Side-chain replacements in a minibinder against a bacterial YdhG-like domain

The 67-residue minibinder covers a patch of β-strands and adjoining loops on a bacterial YdhG-like domain-containing protein, a surface where aromatic rings lie among charged side chains. All structures and all changes in binding described here come from computation, and none has been confirmed by measurement.

Target sequence: MPKTVQALLEDIRLLGEEQFQVVEAVRELVKKTIKPLSEEVKYGGILFSSGVAFGGVFAYKEHISVEFSHGAKIKDEAGFLEGTGKGRRHIKLRNLGELSAKKLAKYFPLALAAAKGGA

Starting binder sequence: MSEVEELIKRMTELLEEVKEKTGDPFPIDFLEDMIEALKNGIQPEEVDGPTLEEIKEMVEYIEKEVQ

Backbone model:
């Protein structure tokens, strides 16, 4: 049986209340910006798809990482994408304020479009 | 063998296992990125990537998923 999102969230809360709050905020934001949305717990995080996998969110000891599978295809005008790999990009979040400060809501639709274009 | 070299070897072997058993693009892409960076002598935190500890944690999660 795959781990449930709720069980993972309980593990993340044990890691840190701030990590839990940031992950929940990321989930709420992606649910508002991408419809329909599917969530799957894998690799210690939550993978996001809408017909195609486009990203995920992972909690680490010092930050939350929001991952974009086809992020290299995104024209990143705001400049918040991090990473140098062939396709993968990410954004580190250290607190709730950074969701807005790093314009996370803009990246989810771009990441989905990038994933669909690479299919 | 240094800690970094051991991690590269571990991730290289895991990458092949993931490709064979699952073909899941997320762990494949992650492992390829980290292996390339470490082989090129890039300290992960210098490029806003995960730390060595965070890479090890992800490797453990990937190993659990393919077992």
């Amino acid at each position: 049986m795959p781990k449930t999102v709720q069980a993972l969230l309980e593990d993340i809360r044990l890691l840190g209340e701030e990590q839990f709050q940031v992950v929940e905020a990321v989930r709420e934001l992606v649910k508002k910006t991408i419809k329909p949305l599917s969530e799957e717990v894998k690799y210690g995080g939550i993978l996001f798809s809408s017909g195609v996998a486009f990203g995920g969110v992972f909690a680490y000891k010092e930050h939350i990482s929001v991952e974009f599978s086809h992020g290299a295809k995104i024209k990143d005008e705001a400049g918040f994408l991090e990473g140098t790999g062939k396709g993968r990009r990410h954004i580190k979040l250290r607190n709730l304020g950074e969701l807005s400060a790093k314009k996370l809501a803009k990246y989810f639709p771009l990441a989905l479009a990038a994933a669909k274009g690479g299919a | 063998m240094s800690e970094v070299e051991e991690l590269i070897k571990r991730m290289t072997e895991l990458l092949e296992e993931v490709k064979e058993k699952t073909g899941d693009p997320f762990p494949i892409d992650f492992l390829e990125d980290m292996i390339e960076a470490l082989k090129n002598g890039i300290q992960p935190e210098e490029v806003d990537g995960p730390t060595l500890e965070e890479i090890k944690e992800m490797v453990e999660y990937i190993e659990k998923e393919v077992q």

Each mutant is made from and compared with the template, the best design so far, beginning with the starting binder. Replaced positions always belong to the binder.

1. The first replacement is P to Y at position 27, in helix 2, where proline rests against target Y43. The mutant is expected to be a much weaker binder. It has no reliable modelled placement, possibly because the large ring cannot fit beside Y43.

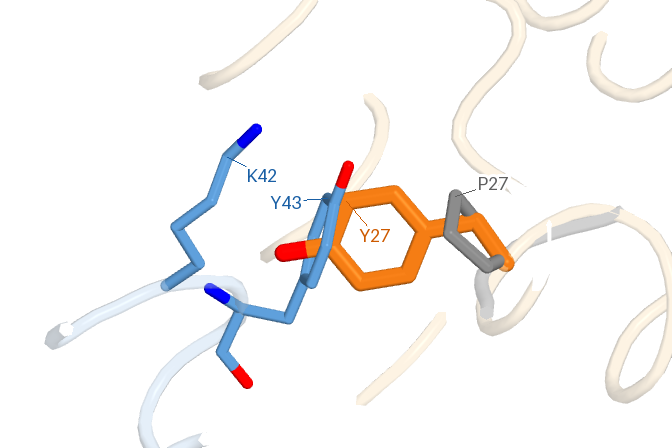
P to Y at position 27, laid onto the template's pose near target K42 and Y43, with the old side chain gray, the new one orange and target residues blue. These views use one predicted model apiece and draw its polar contacts as dashes; the description keeps to bonds found in a majority of the models.

2. This mutant combines D to N at position 33, M to R at position 34 and E to S at position 65. In helix 2, D33 forms a salt bridge with target R88 and M34 grazes it; in helix 4, E65 lies against target Y43. The calculation disfavors the combination. N33 and S65 make only glancing contacts, and R34 sits near R88. Exchanging attraction for repulsion there is a plausible cause, though no replacement is isolated.

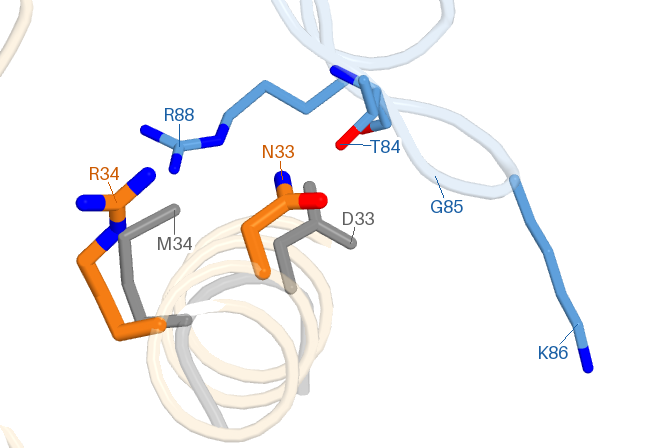
D to N at position 33 and M to R at position 34, with target T84, G85, K86 and R88.

3. F to N at position 26 accompanies P to A at position 27. Both original residues touch target Y43, and F26 also reaches target F58 and E67. The result is a far poorer predicted binder, with no dependable pose. Loss of aromatic packing is a likely reason, but the two effects are not separated.

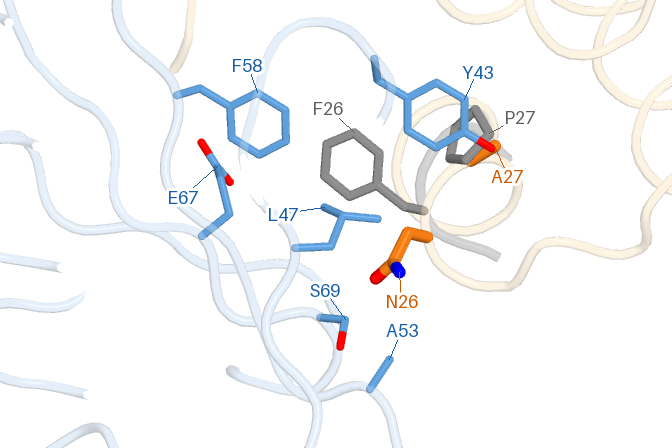
F to N at position 26 and P to A at position 27, with target Y43, L47, F58 and E67.

4. D to Y at position 48 alters a helix 3 residue that sits near the like charge of target E82 and makes a backbone hydrogen bond with target K92. Predicted binding is essentially unchanged, and the template stays. The tyrosine only brushes target H63 and K92, so any relief of repulsion may be offset by the lost bond.

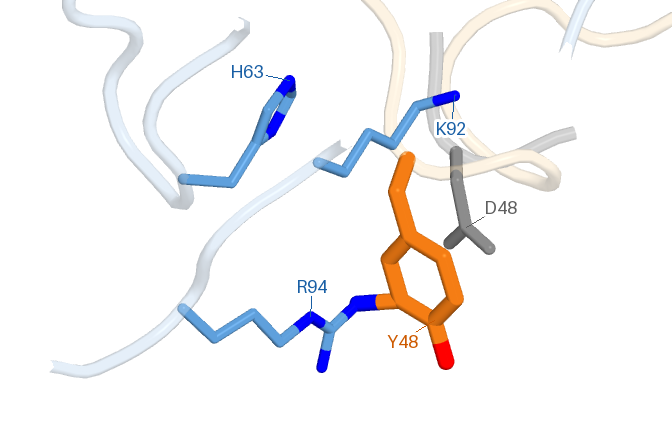
D to Y at position 48, with the template laid onto the new pose near target H63, K92 and R94.

5. D to V at position 24 changes a loop residue that forms a salt bridge with target K42 and both packs against and hydrogen bonds to target Y43. The calculation strongly disfavors this mutant and cannot place it with confidence. Valine's inability to make either polar interaction probably contributes.

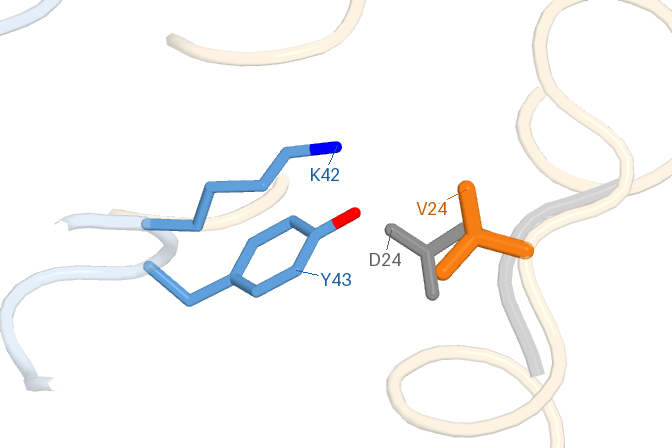
D to V at position 24, laid onto the template's pose beside target K42 and Y43.

6. Three replacements come together: P to I at position 27, D to S at position 33 and D to K at position 48. The original residues contact target Y43, R88 and K92, respectively. A weaker binder is expected. Its pose is uncertain, although crowding at Y43 or loss of the R88 salt bridge could be responsible.

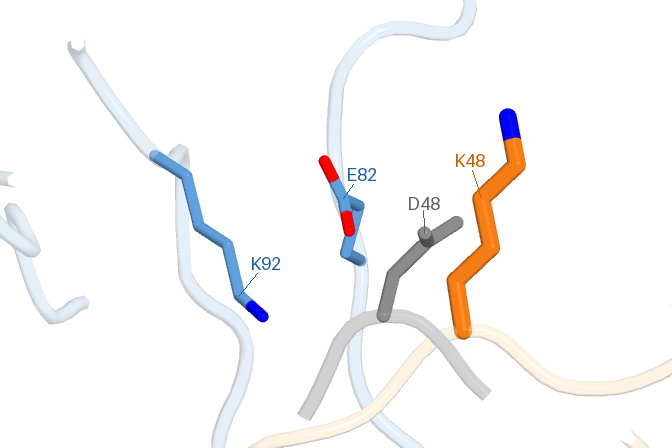
D to K at position 48, with target E82 and K92.

7. E to D at position 65 shortens the acidic side chain lying against target Y43. The mutant is an equivalent predicted binder and is not carried forward. D65 keeps that packing and adds a hydrogen bond to Y43 and a salt bridge with target K42, so the contacts do not explain the lack of gain.

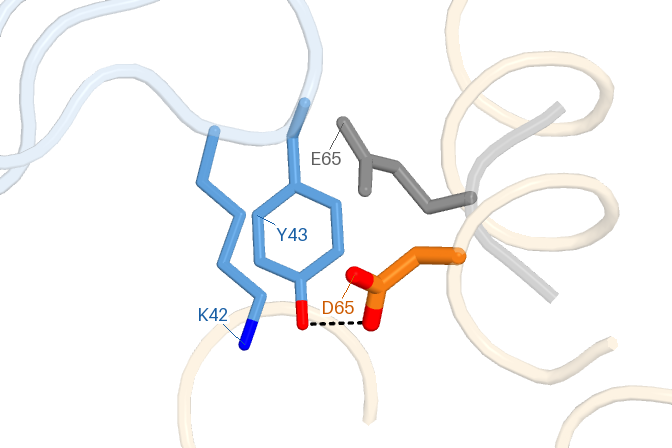
E to D at position 65, with target K42 and Y43.

8. This mutant carries G to E at position 49, E to Y at position 54 and E to D at position 57. Loop residue G49 grazes target K92; in helix 4, E54 leans on target Y60 and E57 has no lasting contact. The set is disfavored by the calculation. No trustworthy pose emerges, leaving the cause unresolved.

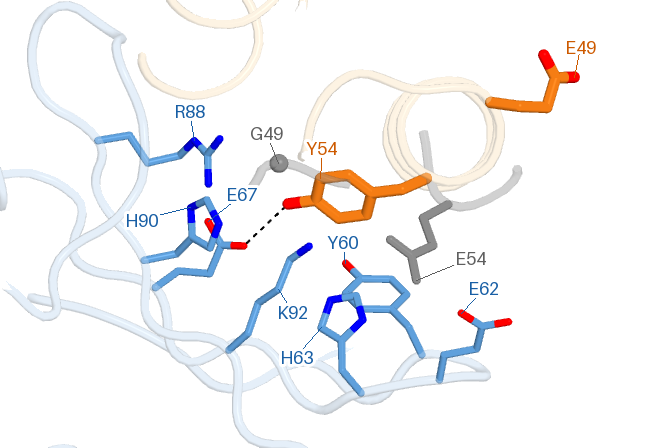
E to Y at position 54 and G to E at position 49, with target residues including Y60, H63 and K92.

9. M to R at position 58 replaces a helix 4 methionine that packs against target F58. The mutant is expected to be a stronger binder and becomes the template. The arginine lies against target Y43 and F58, hydrogen bonds to target Y60 and forms a salt bridge with target E67. A long, positively charged side chain appears to suit this mix of rings and acid, despite nearby target R88. Binder F26 also trades contact with target E67 for L47, G55 and G56, while binder D24 loses its salt bridge.

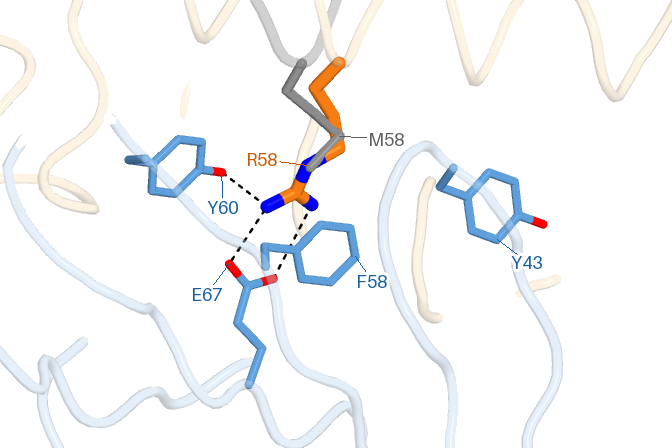
M to R at position 58, with target Y43, F58, Y60 and E67.

10. R to K at position 58 keeps the positive charge amid target Y43, F58, Y60 and E67. Lysine gives a poorer predicted binder. It retains the hydrogen bond, salt bridge and F58 contact but misses Y43, suggesting that arginine's flat guanidinium group supplies useful packing as well as charge.

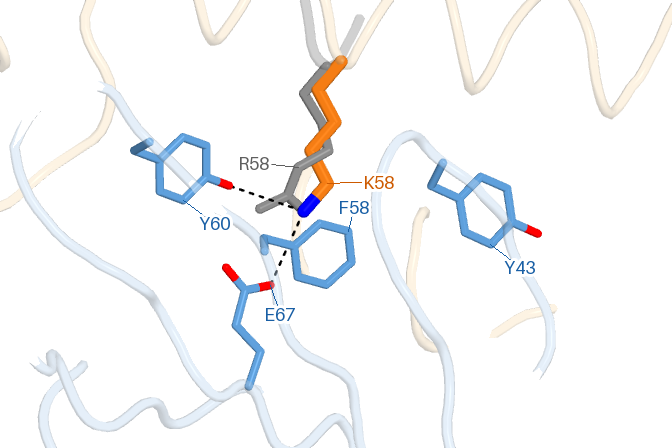
R to K at position 58, with target Y43, F58, Y60 and E67.

11. R to I at position 58 exchanges the same arginine, with its bonds to target Y60 and E67, for a branched hydrocarbon. The calculation disfavors it. Isoleucine touches only Y60, and the restored salt bridge between binder D24 and target K42 apparently does not compensate.

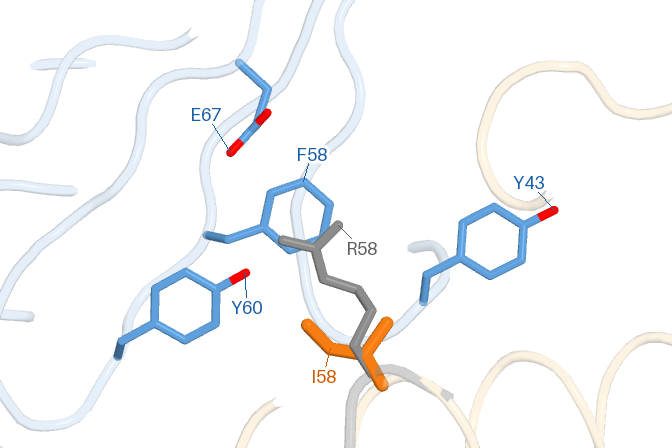
R to I at position 58, with target Y43, F58, Y60 and E67.

12. F to H at position 30 is paired with E to D at position 54. F30, in helix 2, rests on target R88, while E54 touches target Y60 and hydrogen bonds to the backbone of target K61. A much weaker binder is expected. H30 packs against target F58, E67 and R88 and hydrogen bonds to the last two; D54 keeps Y60 but loses K61. Burying a polar ring may cost more than its bonds repay, though either replacement could be responsible.

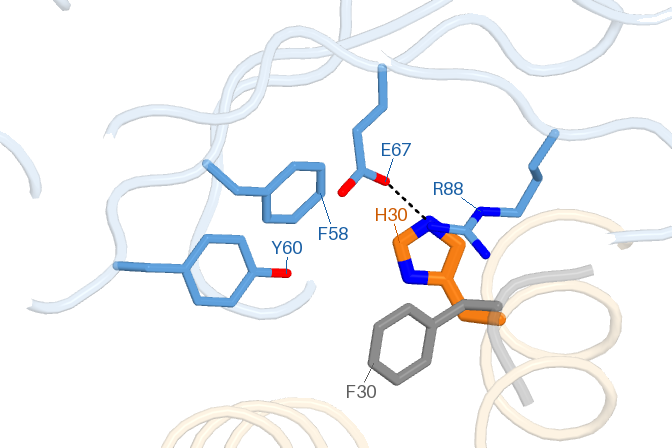
F to H at position 30, with target F58, Y60, E67 and R88.

13. D to G at position 29 comes with R to T at position 58. D29, in helix 2, contacts target R88, and R58 spans target Y43, F58, Y60 and E67. This is a far poorer predicted binder, without a reliable pose. Threonine is probably too short for arginine's partners, and glycine may also loosen the helix.

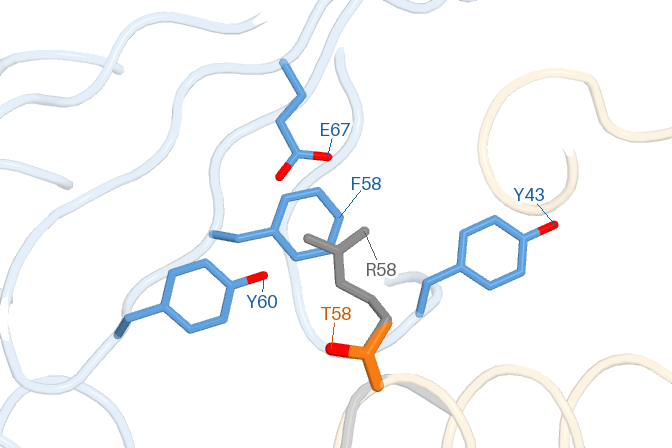
R to T at position 58, laid onto the template's pose near target Y43, F58, Y60 and E67.

14. D to R at position 24 reverses the charge of a residue that hydrogen bonds to target Y43 in this template. The mutant is disfavored by the calculation. The bond is lost and arginine lies close to target K42, which likely repels it.

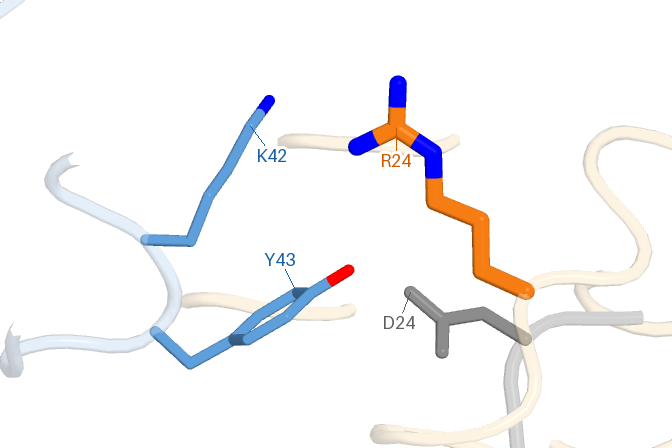
D to R at position 24, with target K42 and Y43.

15. F to W at position 30 is combined with E to D at position 65. F30 lies against target R88, and E65 against target K42 and Y43. The pair gives a better predicted binder, and both enter the template. W30 stays on R88, while D65 touches Y43 and hydrogen bonds to its backbone. The neutral result of mutant 7 hints that the broader ring matters, but that template differed, so the credit remains uncertain.

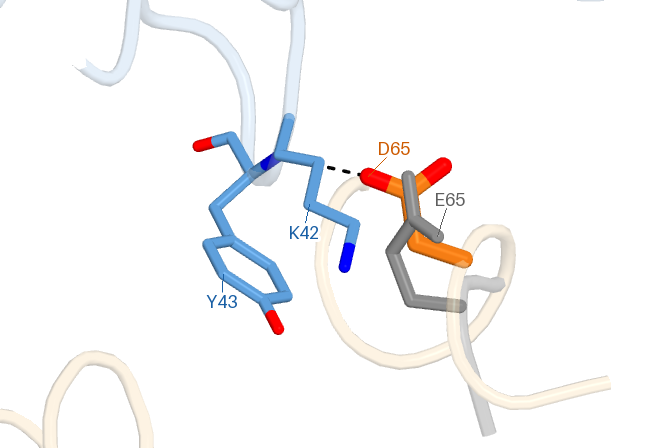
E to D at position 65, with target K42 and Y43.

16. P to L at position 50, in a loop, accompanies E to N at position 54. Both original residues touch target Y60, and E54 also bonds to the backbone of target K61. The calculation shows no clear preference, and the template stays. Both new residues keep Y60, but the K61 bond is lost and the binder shifts. Gains at target K42, G85 and R88 may balance losses that include target G55, G56 and K92.

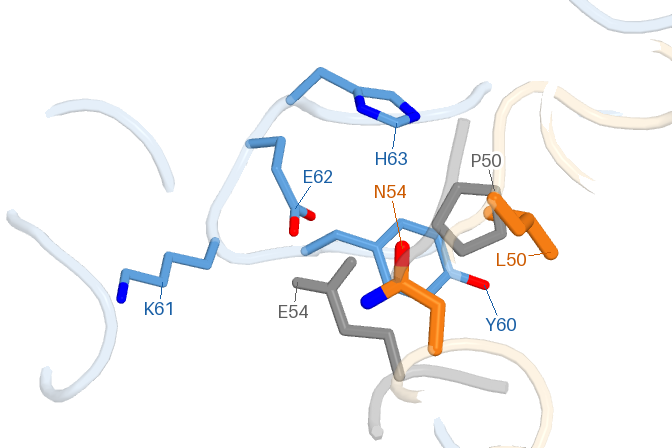
E to N at position 54 and P to L at position 50, with target Y60, K61, E62 and H63.

17. P to A at position 27 joins P to L at position 50 and E to N at position 54. P27 rests on target Y43 and the other two on target Y60. This mutant is expected to be a stronger binder, and all three replacements are kept. Those packing contacts persist, binder D24 regains its salt bridge with target K42, and binder D33 reaches target G85 and hydrogen bonds to the backbone of target K86. Comparison with mutant 16 points to alanine, at least alongside L50 and N54; its small size and ordinary backbone may let helix 2 settle more favorably.

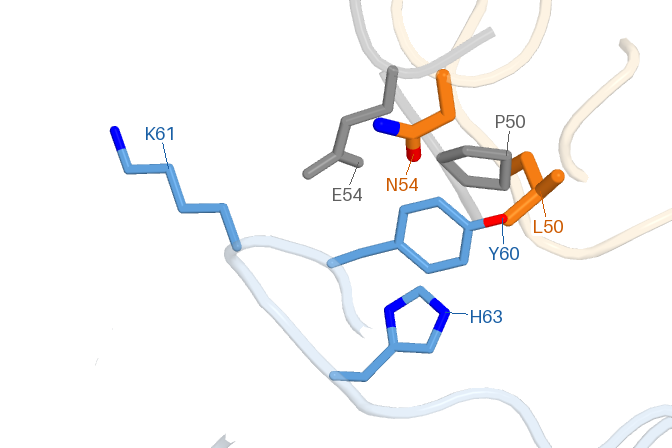
E to N at position 54 and P to L at position 50, with target Y60, K61 and H63.

Mutant 17 is the best design overall, a far better predicted binder than the start, with a confidently modelled interface. It carries the new residues A27, W30, L50, N54, R58 and D65.

Final binder sequence: MSEVEELIKRMTELLEEVKEKTGDPFAIDWLEDMIEALKNGIQPEEVDGLTLENIKERVEYIEKDVQ

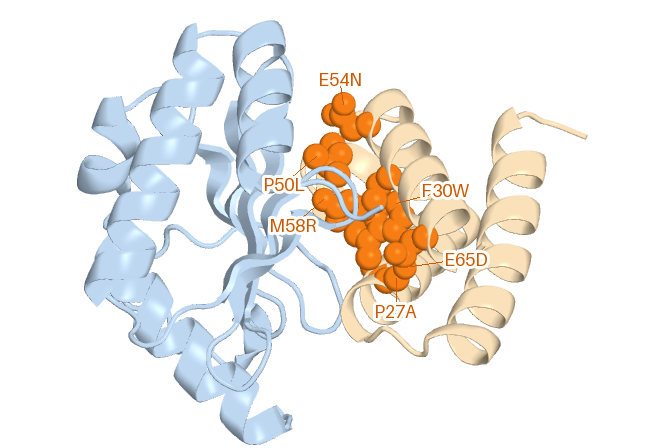
The final complex, with the target pale blue, the binder pale orange and side chains that differ from the start as orange spheres.

The predictions favor a binder that covers the target's aromatic rings and complements the charges beside them. The clearest preference is for arginine at binder position 58, meeting target F58, Y60 and E67; methionine, lysine and isoleucine all do less well. Around target Y43, the favored binder has aspartate at position 24, near target K42, an aromatic ring at 26 and a small residue at 27, with further packing from its Y61, I62 and D65. Evidence from combined replacements supports a large aromatic at 30 and an acid at 33, both facing target R88. Positions 48, 50, 54 and 65 tolerate some variation.

The calculations argue against bulk at binder position 27 and against valine or a positive charge at 24. Less directly, they disfavor polar replacements for the rings at 26 and 30 and a positive charge at 34. Extra hydrogen bonds or salt bridges alone do not ensure stronger predicted binding.